Mutating a minibinder against a Campylobacterota nucleotidyltransferase domain protein

The target was a polymerase beta nucleotidyltransferase domain-containing protein from Campylobacterota.

Target sequence: MRLQRSEIDIIKSTLHEIIDDAKIFLFGSRTDDTKKGGDIDLFVQTRKSITLKDELKILSRMELRGIGRKIDLIIQTPQTPPQKLFETILKEGILL

Starting minibinder: MSERELAEFLDRHGDALVDLVEKHVGPAEIRKRAQVKAQAGPEVNSLVDKLRFMLDVFRYVDENPPGALKKEIEKNPDAKAAYEAIKRLQ

Co-folded model of the target and the binder:
Amino acid sequence: MRLQRSEIDIIKSTLHEIIDDAKIFLFGSRTDDTKKGGDIDLFVQTRKSITLKDELKILSRMELRGIGRKIDLIIQTPQTPPQKLFETILKEGILL
Amino acid sequence: MSERELAEFLDRHGDALVDLVEKHVGPAEIRKRAQVKAQAGPEVNSLVDKLRFMLDVFRYVDENPPGALKKEIEKNPDAKAAYEAIKRLQ
Repeated sequence: MRLQRSEIDIIKSTLHEIIDDAKIFLFGSRTDDTKKGGDIDLFVQTRKSITLKDELKILSRMELRGIGRKIDLIIQTPQTPPQKLFETILKEGILL
Repeated sequence: MSERELAEFLDRHGDALVDLVEKHVGPAEIRKRAQVKAQAGPEVNSLVDKLRFMLDVFRYVDENPPGALKKEIEKNPDAKAAYEAIKRLQ
């Protein structure tokens, strides 16, 4: 896994503060294990309705709590239209 | 402006920014605009990209019609503080 343990802990705790049922997947269009310091691509599944306020709080708190890498966050709710990308993430992503 | 400075801004003013925009545009229209941006590329999902999107929508609301936010910022000190902080970002 390319994430530090401290980064995983921050990601999980921050997301669960706002989305308590979050299933959190790490994914990336470039899964090259030889690269370090790249973006963190997160896919979150939840049954909750998620507001724009929730999304901005998640991202700002992660930054303030010490995630120094850019985070791309995709959230799937029951209202999210299906996308082919989600199938790929669920097959190839890493559940945190 | 650094990502940390943007995060500090959003921690302080993010709720008021979203409230200002959503009161005047509506959450459904915001979602439609966000869907168009998401289809343009995956880079729209970061903190900077989401903030830039929100500031673009804010600018639209503030200009159509000019003065549209006046009543809200006059009666709500948190809305006024957010409005002034956003103007300093521009």

All structures were computer models, and the effects on binding were predicted from them rather than measured.

The first design, Ala7Gln+Val18Tyr in the binder's first helix, was predicted to diminish binding greatly. Ala7 had nestled against target Ser60, Glu63 and Leu64, and Val18 against target Leu52 and Lys53. The mutant could not be placed reliably on the target, perhaps because one or both sites lacked room for a larger side chain.

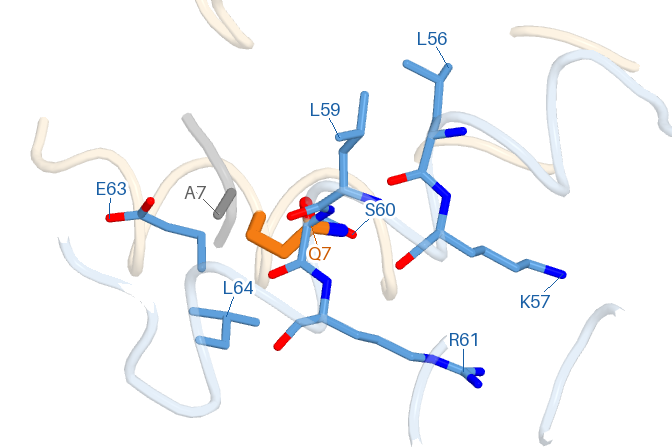
Ala7Gln laid onto the earlier pose near target Ser60, Glu63 and Leu64, with the old side chain gray, the new one orange and target residues blue. The close-ups each come from a single predicted structure, whose polar contacts are dashed; a bond that most other predictions lack is treated as absent in the text.

With Val18Phe+Ile30Leu, computed binding went down sharply. Ile30, in the second helix, had only grazed target Leu52, which Val18 also touched. No dependable complex emerged, again with an aromatic ring at binder position 18.

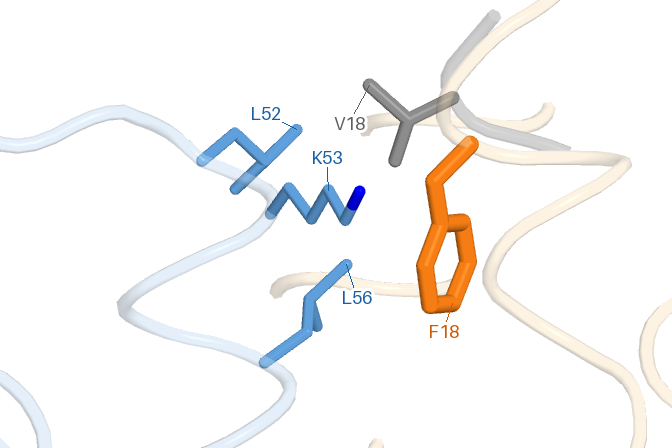
Val18Phe beside target Leu52, Lys53 and Leu56.

Arg4Glu+Val18Ile badly underperformed the starting design in silico. Arg4, in the first helix, had rested on target Leu64, and the mutant's placement was uncertain. Glutamate there might be repelled by target Glu63, or even isoleucine's extra carbon might crowd binder position 18.

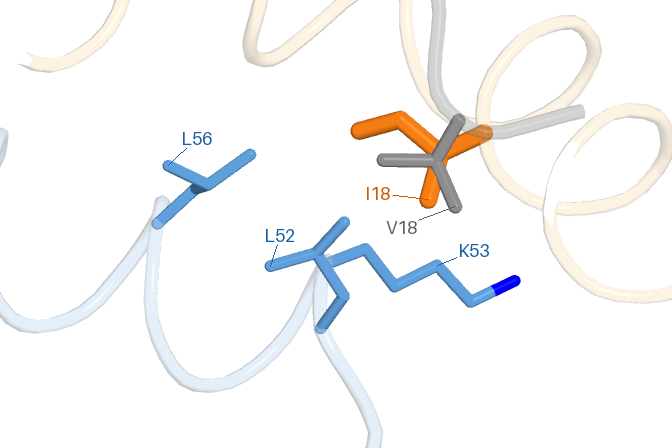
Val18Ile with target Leu52, Lys53 and Leu56.

Glu22Lys+Lys50Leu was expected to reduce affinity greatly. Lys50, in the third helix, had formed a salt bridge with target Glu55 while lying against target Leu56 and Leu59, whereas Glu22 only brushed target Leu52. Leucine offers hydrocarbon but no charge, which may explain why no convincing complex formed.

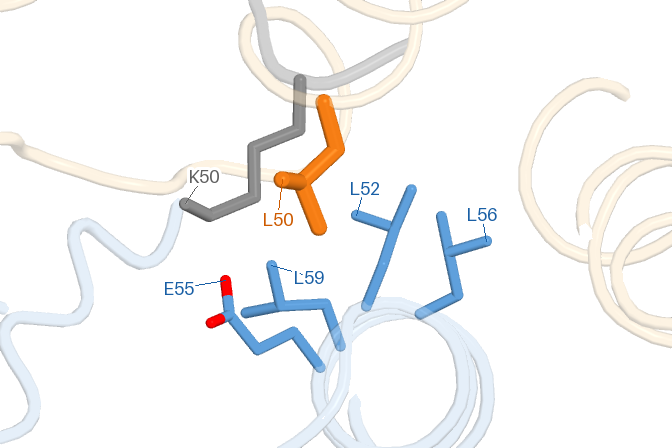
Lys50Leu among target Glu55, Leu56 and Leu59.

Asp11Glu+Phe53Leu was predicted to boost binding and became the best design so far. Glu11, in the first helix, kept aspartate's contact with target Leu64 and added a hydrogen bond to target Ser60 and a salt bridge to target Arg61. Binder Glu8 also settled against that leucine. Glutamate's longer reach may have helped, though Phe53Leu could have contributed even without a steady target contact.

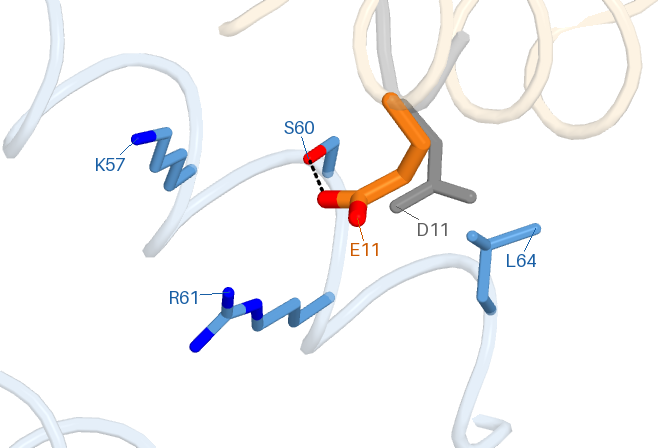
Asp11Glu near target Ser60, Arg61 and Leu64.

Adding Ile30Leu+Arg31Gln in the second helix sent computed binding far down. Leu30 sat more firmly on target Leu52, but Gln31 lost arginine's hydrogen bond to the backbone of target Ile50, and binder Leu10 came off target Leu56. These losses apparently outweighed the new packing.

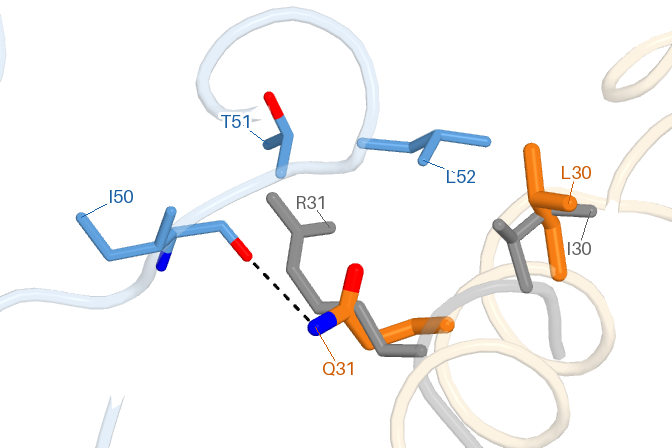
Arg31Gln and Ile30Leu near target Ile50, Thr51 and Leu52, with the old binder laid onto the new pose.

Arg4Ser+Glu8Arg underperformed the best design so far in silico. Ser4 traded arginine's packing against target Leu64 for hydrogen bonding to target Glu63, while Arg8 touched the leucine as glutamate had. Hydrogen bonds that compete with water may have been a poor exchange for packing.

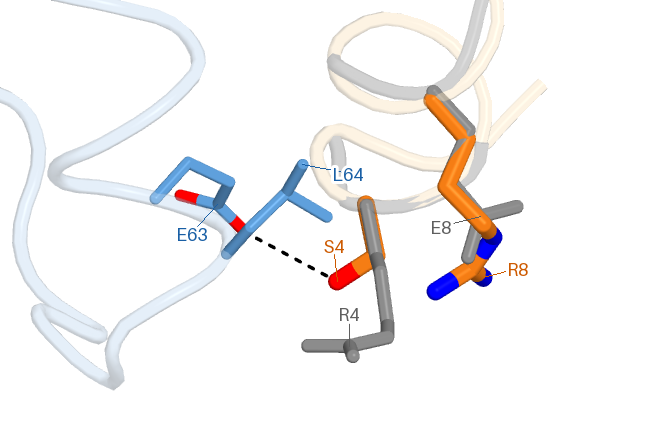
Arg4Ser and Glu8Arg beside target Glu63 and Leu64.

Leu6Arg+Glu43Gly was expected to enhance affinity, and both mutations were carried forward. Neither position, in the first helix and a loop respectively, held a steady target contact before or after. Binder Glu11 gained packing against target Ser60, and binder Glu8 eased away from target Leu64. These small shifts did not explain the gain.

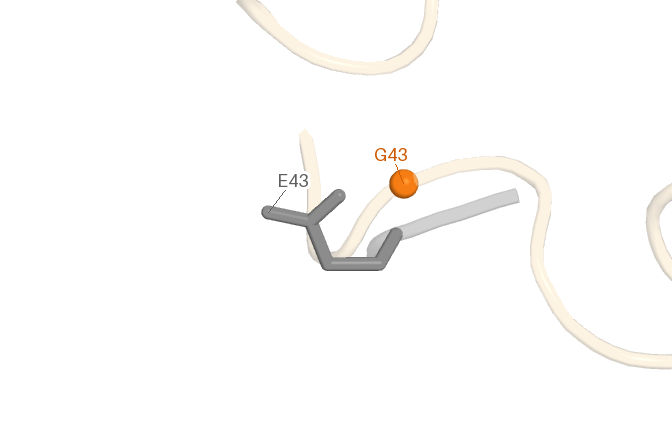
Glu43Gly, with no target residue close enough to be drawn.

Gly41Asn+Glu72Ala was predicted to diminish binding severely. These loop and fourth-helix positions had no steady hold on the target in either version, yet packing was lost between binder Glu11 and target Ser60, and between binder Asn45 and target Asp72. Glycine permits unusual backbone angles, so its replacement may have reshaped the loop.

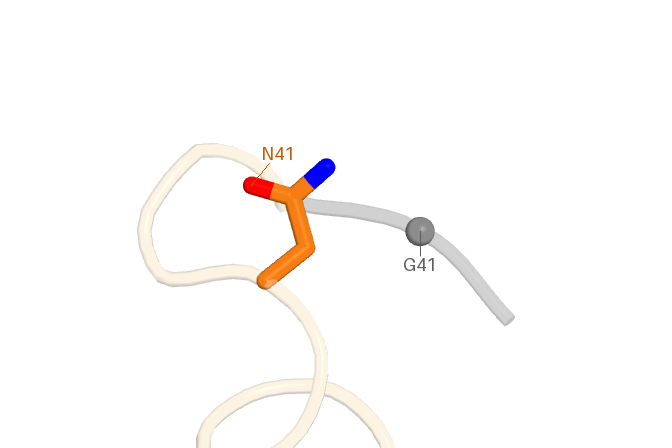
Gly41Asn, with the old binder laid onto the new pose and no target residue near enough to show.

Computed binding went down with Leu10Met+Lys50His. Met10, in the first helix, preserved the contact with target Leu56. His50 made a hydrogen bond to target Glu55 in place of the salt bridge and no longer reached target Leu59, while binder Asp49 came near the like-charged target Asp72. The shorter, mostly neutral histidine seemed only a partial substitute for lysine.

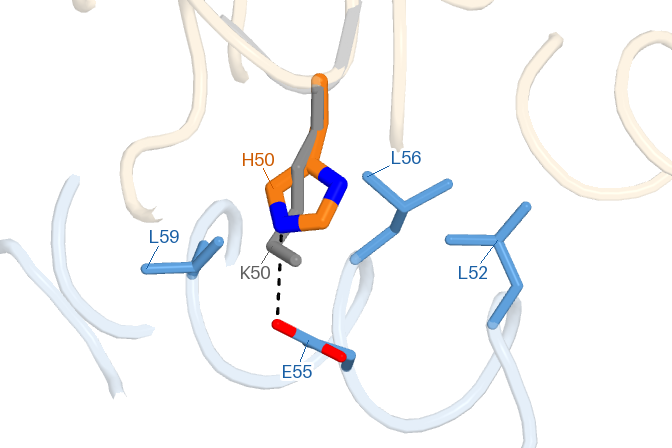
Lys50His with target Glu55, Leu56 and Leu59.

Glu8Gln+Leu47Tyr underperformed by a wide margin in silico. Glu8 had hardly reached target Leu64, but Leu47, in the third helix, had lain against target Leu59. No reliable bound arrangement was found, possibly because the larger, more polar tyrosine fitted that hydrophobic spot poorly.

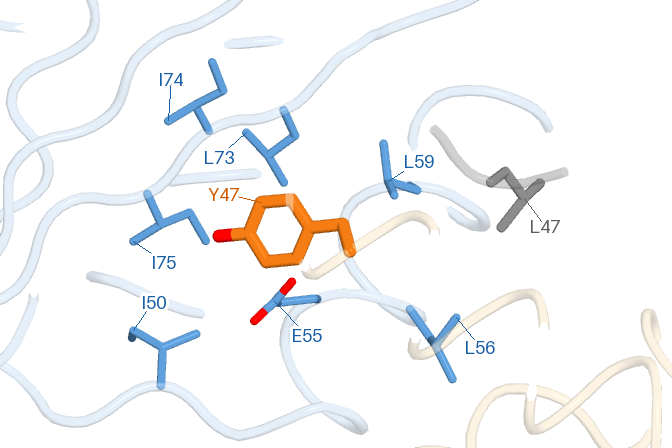
Leu47Tyr laid onto the earlier pose, near target Glu55, Leu59 and Leu73.

Glu3Asp+Val18Ala outperformed the best design so far in silico and replaced it. Asp3, in the first helix, stopped pressing on the like-charged target Glu63 but remained close. Ala18 kept its contact with target Lys53 and released target Leu52. Binder Lys50 now reached that leucine and hydrogen-bonded to the backbone of target Leu73, while binder Leu10 met target Ser60. The smaller side chains may have let the binder seat better, even though its Glu11 lost the links to target Ser60 and Arg61.

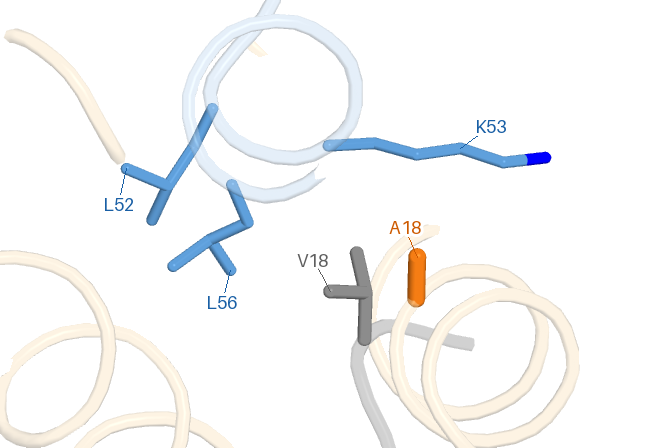
Val18Ala beside target Leu52, Lys53 and Leu56.

Glu22Asn+Ile30Lys was expected to reduce affinity steeply. Ile30 had by now rested on target Leu52 and Glu22 had skimmed target Thr51 and Lys53, but neither replacement held a contact. Binder Lys50 let go of target Leu59 and Leu73, and binder Glu11 of target Leu64. New backbone hydrogen bonds from binder Gly43 and Val44 to target Asp72 apparently could not compensate.

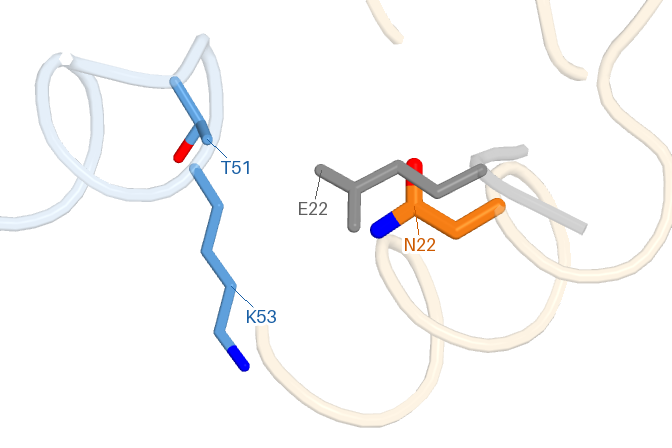
Glu22Asn near target Thr51 and Lys53.

With Leu10His+Ile30Phe, computed binding went far down. Leu10 had covered target Leu56 and Ser60, and Ile30 target Leu52. The mutant had no trustworthy placement, suggesting that polar histidine, bulky phenylalanine or both suited these leucines poorly.

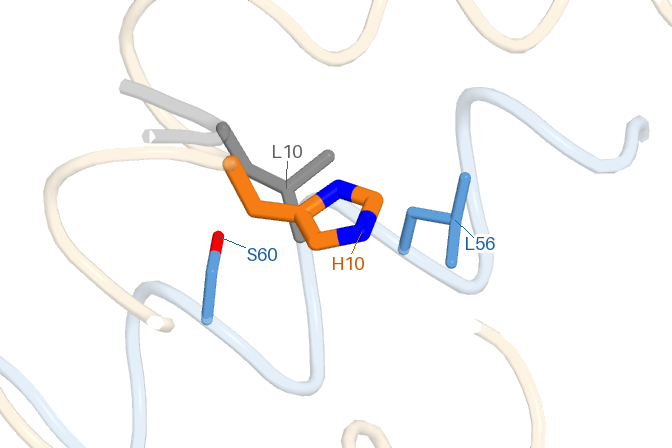
Leu10His beside target Leu56 and Ser60.

Arg4Glu+Lys50Arg was predicted to diminish binding greatly. Arg4 had made a backbone hydrogen bond with target Glu63, and Lys50 had linked target Glu55 and the Leu73 backbone. The new complex was too uncertain to interpret. Arginine keeps lysine's charge, but its broad tip may not have fitted, and Glu4 could equally have been responsible.

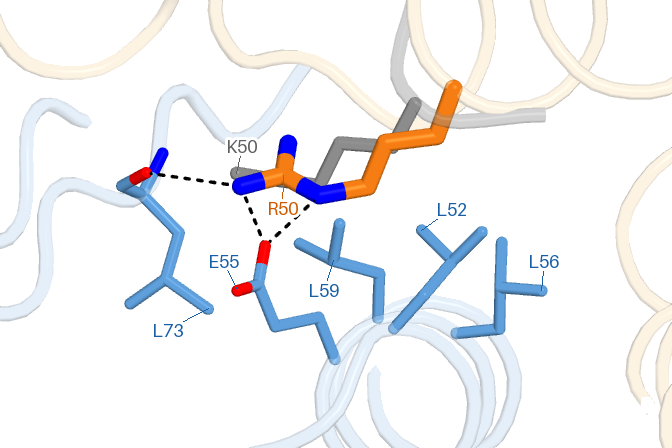
Lys50Arg among target Leu52, Glu55, Leu56, Leu59 and Leu73.

Leu51Phe+Val57Phe, in the binder's third helix, underperformed in silico. Leu51 had lightly touched target Leu56, and neither new ring engaged the target steadily. Target Leu52 shifted from binder Ile30 and Lys50 to binder Ala18 and Val21, and Lys50 lost its bond to target Leu73. The added bulk may have altered how the helices sat together.

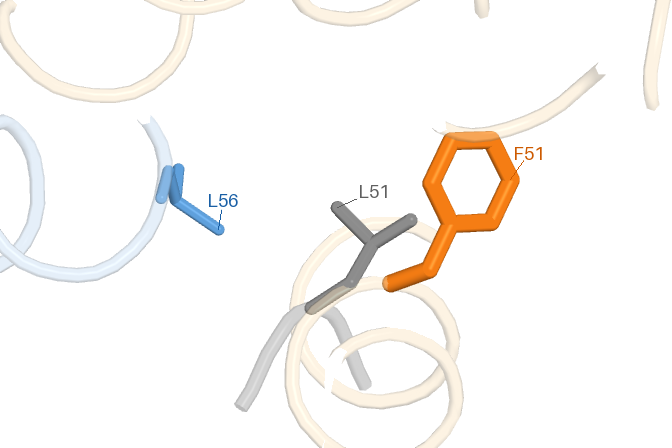
Leu51Phe near target Leu56.

Glu8Asp+Glu22Arg was expected to reduce affinity. Asp8 stayed at the fringe of target Leu64, and Arg22 lost glutamate's faint contacts with target Thr51 and Lys53. Binder Asp19 lost its salt bridge to that lysine, perhaps disturbed by the added positive charge. At target Asp72, backbone hydrogen bonds from binder Gly43 and Val44 replaced packing by binder Asn45.

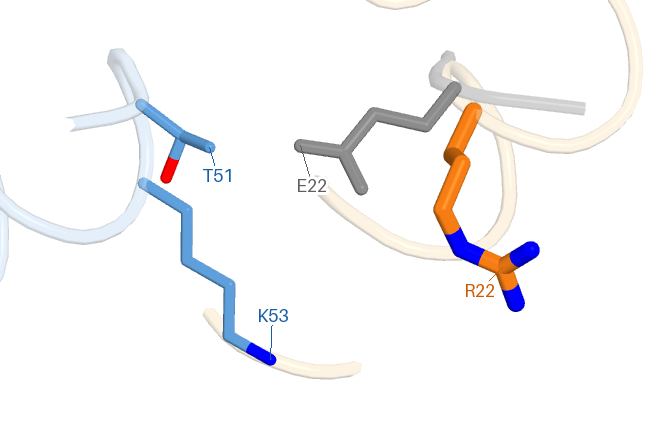
Glu22Arg with target Thr51 and Lys53.

Arg4Ala+Lys50Gln drove computed binding down sharply. The mutant found no well-defined position on the target. Neutral glutamine cannot reproduce lysine's salt bridge with target Glu55, a plausible cause, though the loss of arginine beside target Glu63 may also have mattered.

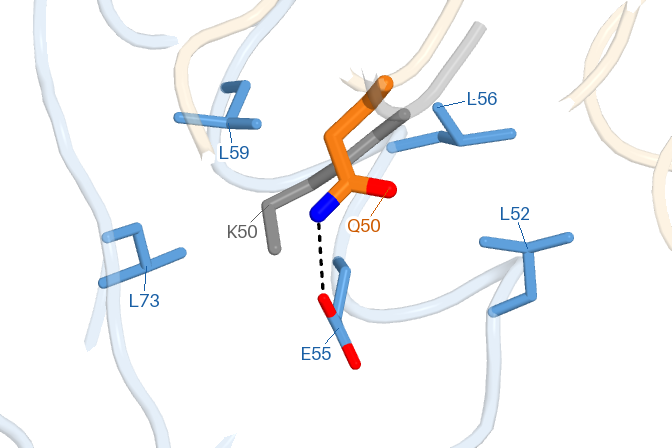
Lys50Gln among target Glu55, Leu56, Leu59 and Leu73.

Arg4Glu+Leu53His heavily underperformed in silico. Binder Leu53, in the third helix, had come to rest against target Leu52, and no credible complex was modelled after the change. A polar ring against that leucine, an acid near target Glu63, or both could have been unfavorable.

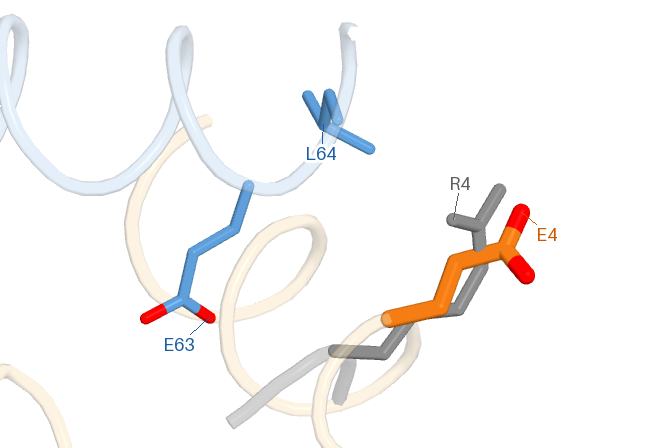
Arg4Glu beside target Glu63 and Leu64.

The best design overall carried Glu3Asp+Leu6Arg+Asp11Glu+Val18Ala+Glu43Gly+Phe53Leu. It far outperformed the start in silico, and its interface was predicted with confidence.

Final minibinder: MSDRERAEFLERHGDALADLVEKHVGPAEIRKRAQVKAQAGPGVNSLVDKLRLMLDVFRYVDENPPGALKKEIEKNPDAKAAYEAIKRLQ

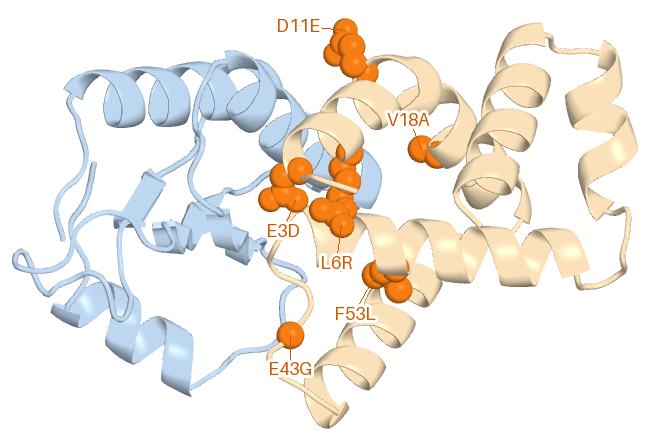
The final complex, with the target pale blue, the binder pale orange and side chains that differ from the start as orange spheres.

The predictions favored a binder that covered target Leu52, Leu56 and Leu59 with nonaromatic hydrophobic side chains, here Leu10, Ile30, Leu47, Leu53 and Met54. They also favored lysine at binder position 50, whose stem lay along those leucines while its charged tip met target Glu55 and the Leu73 backbone. Around this patch, binder Asp15 and Asp19 paired with target Lys57 and Lys53, and binder Asn45 joined target Leu73 backbone to backbone, although those positions were never varied. Along the first helix, the preferred design had small alanines at 7 and 18, arginine at 4 and glutamate at 11.

The predictions disfavored designs that enlarged binder positions 7, 18 or 47, put polar residues at 10, 30 or 53, or replaced Arg4, Arg31, Gly41 or Lys50. Because mutations always came in pairs, each preference remained an inference, best supported where it recurred: keeping Arg4, Ile30 and Lys50, and keeping position 18 small.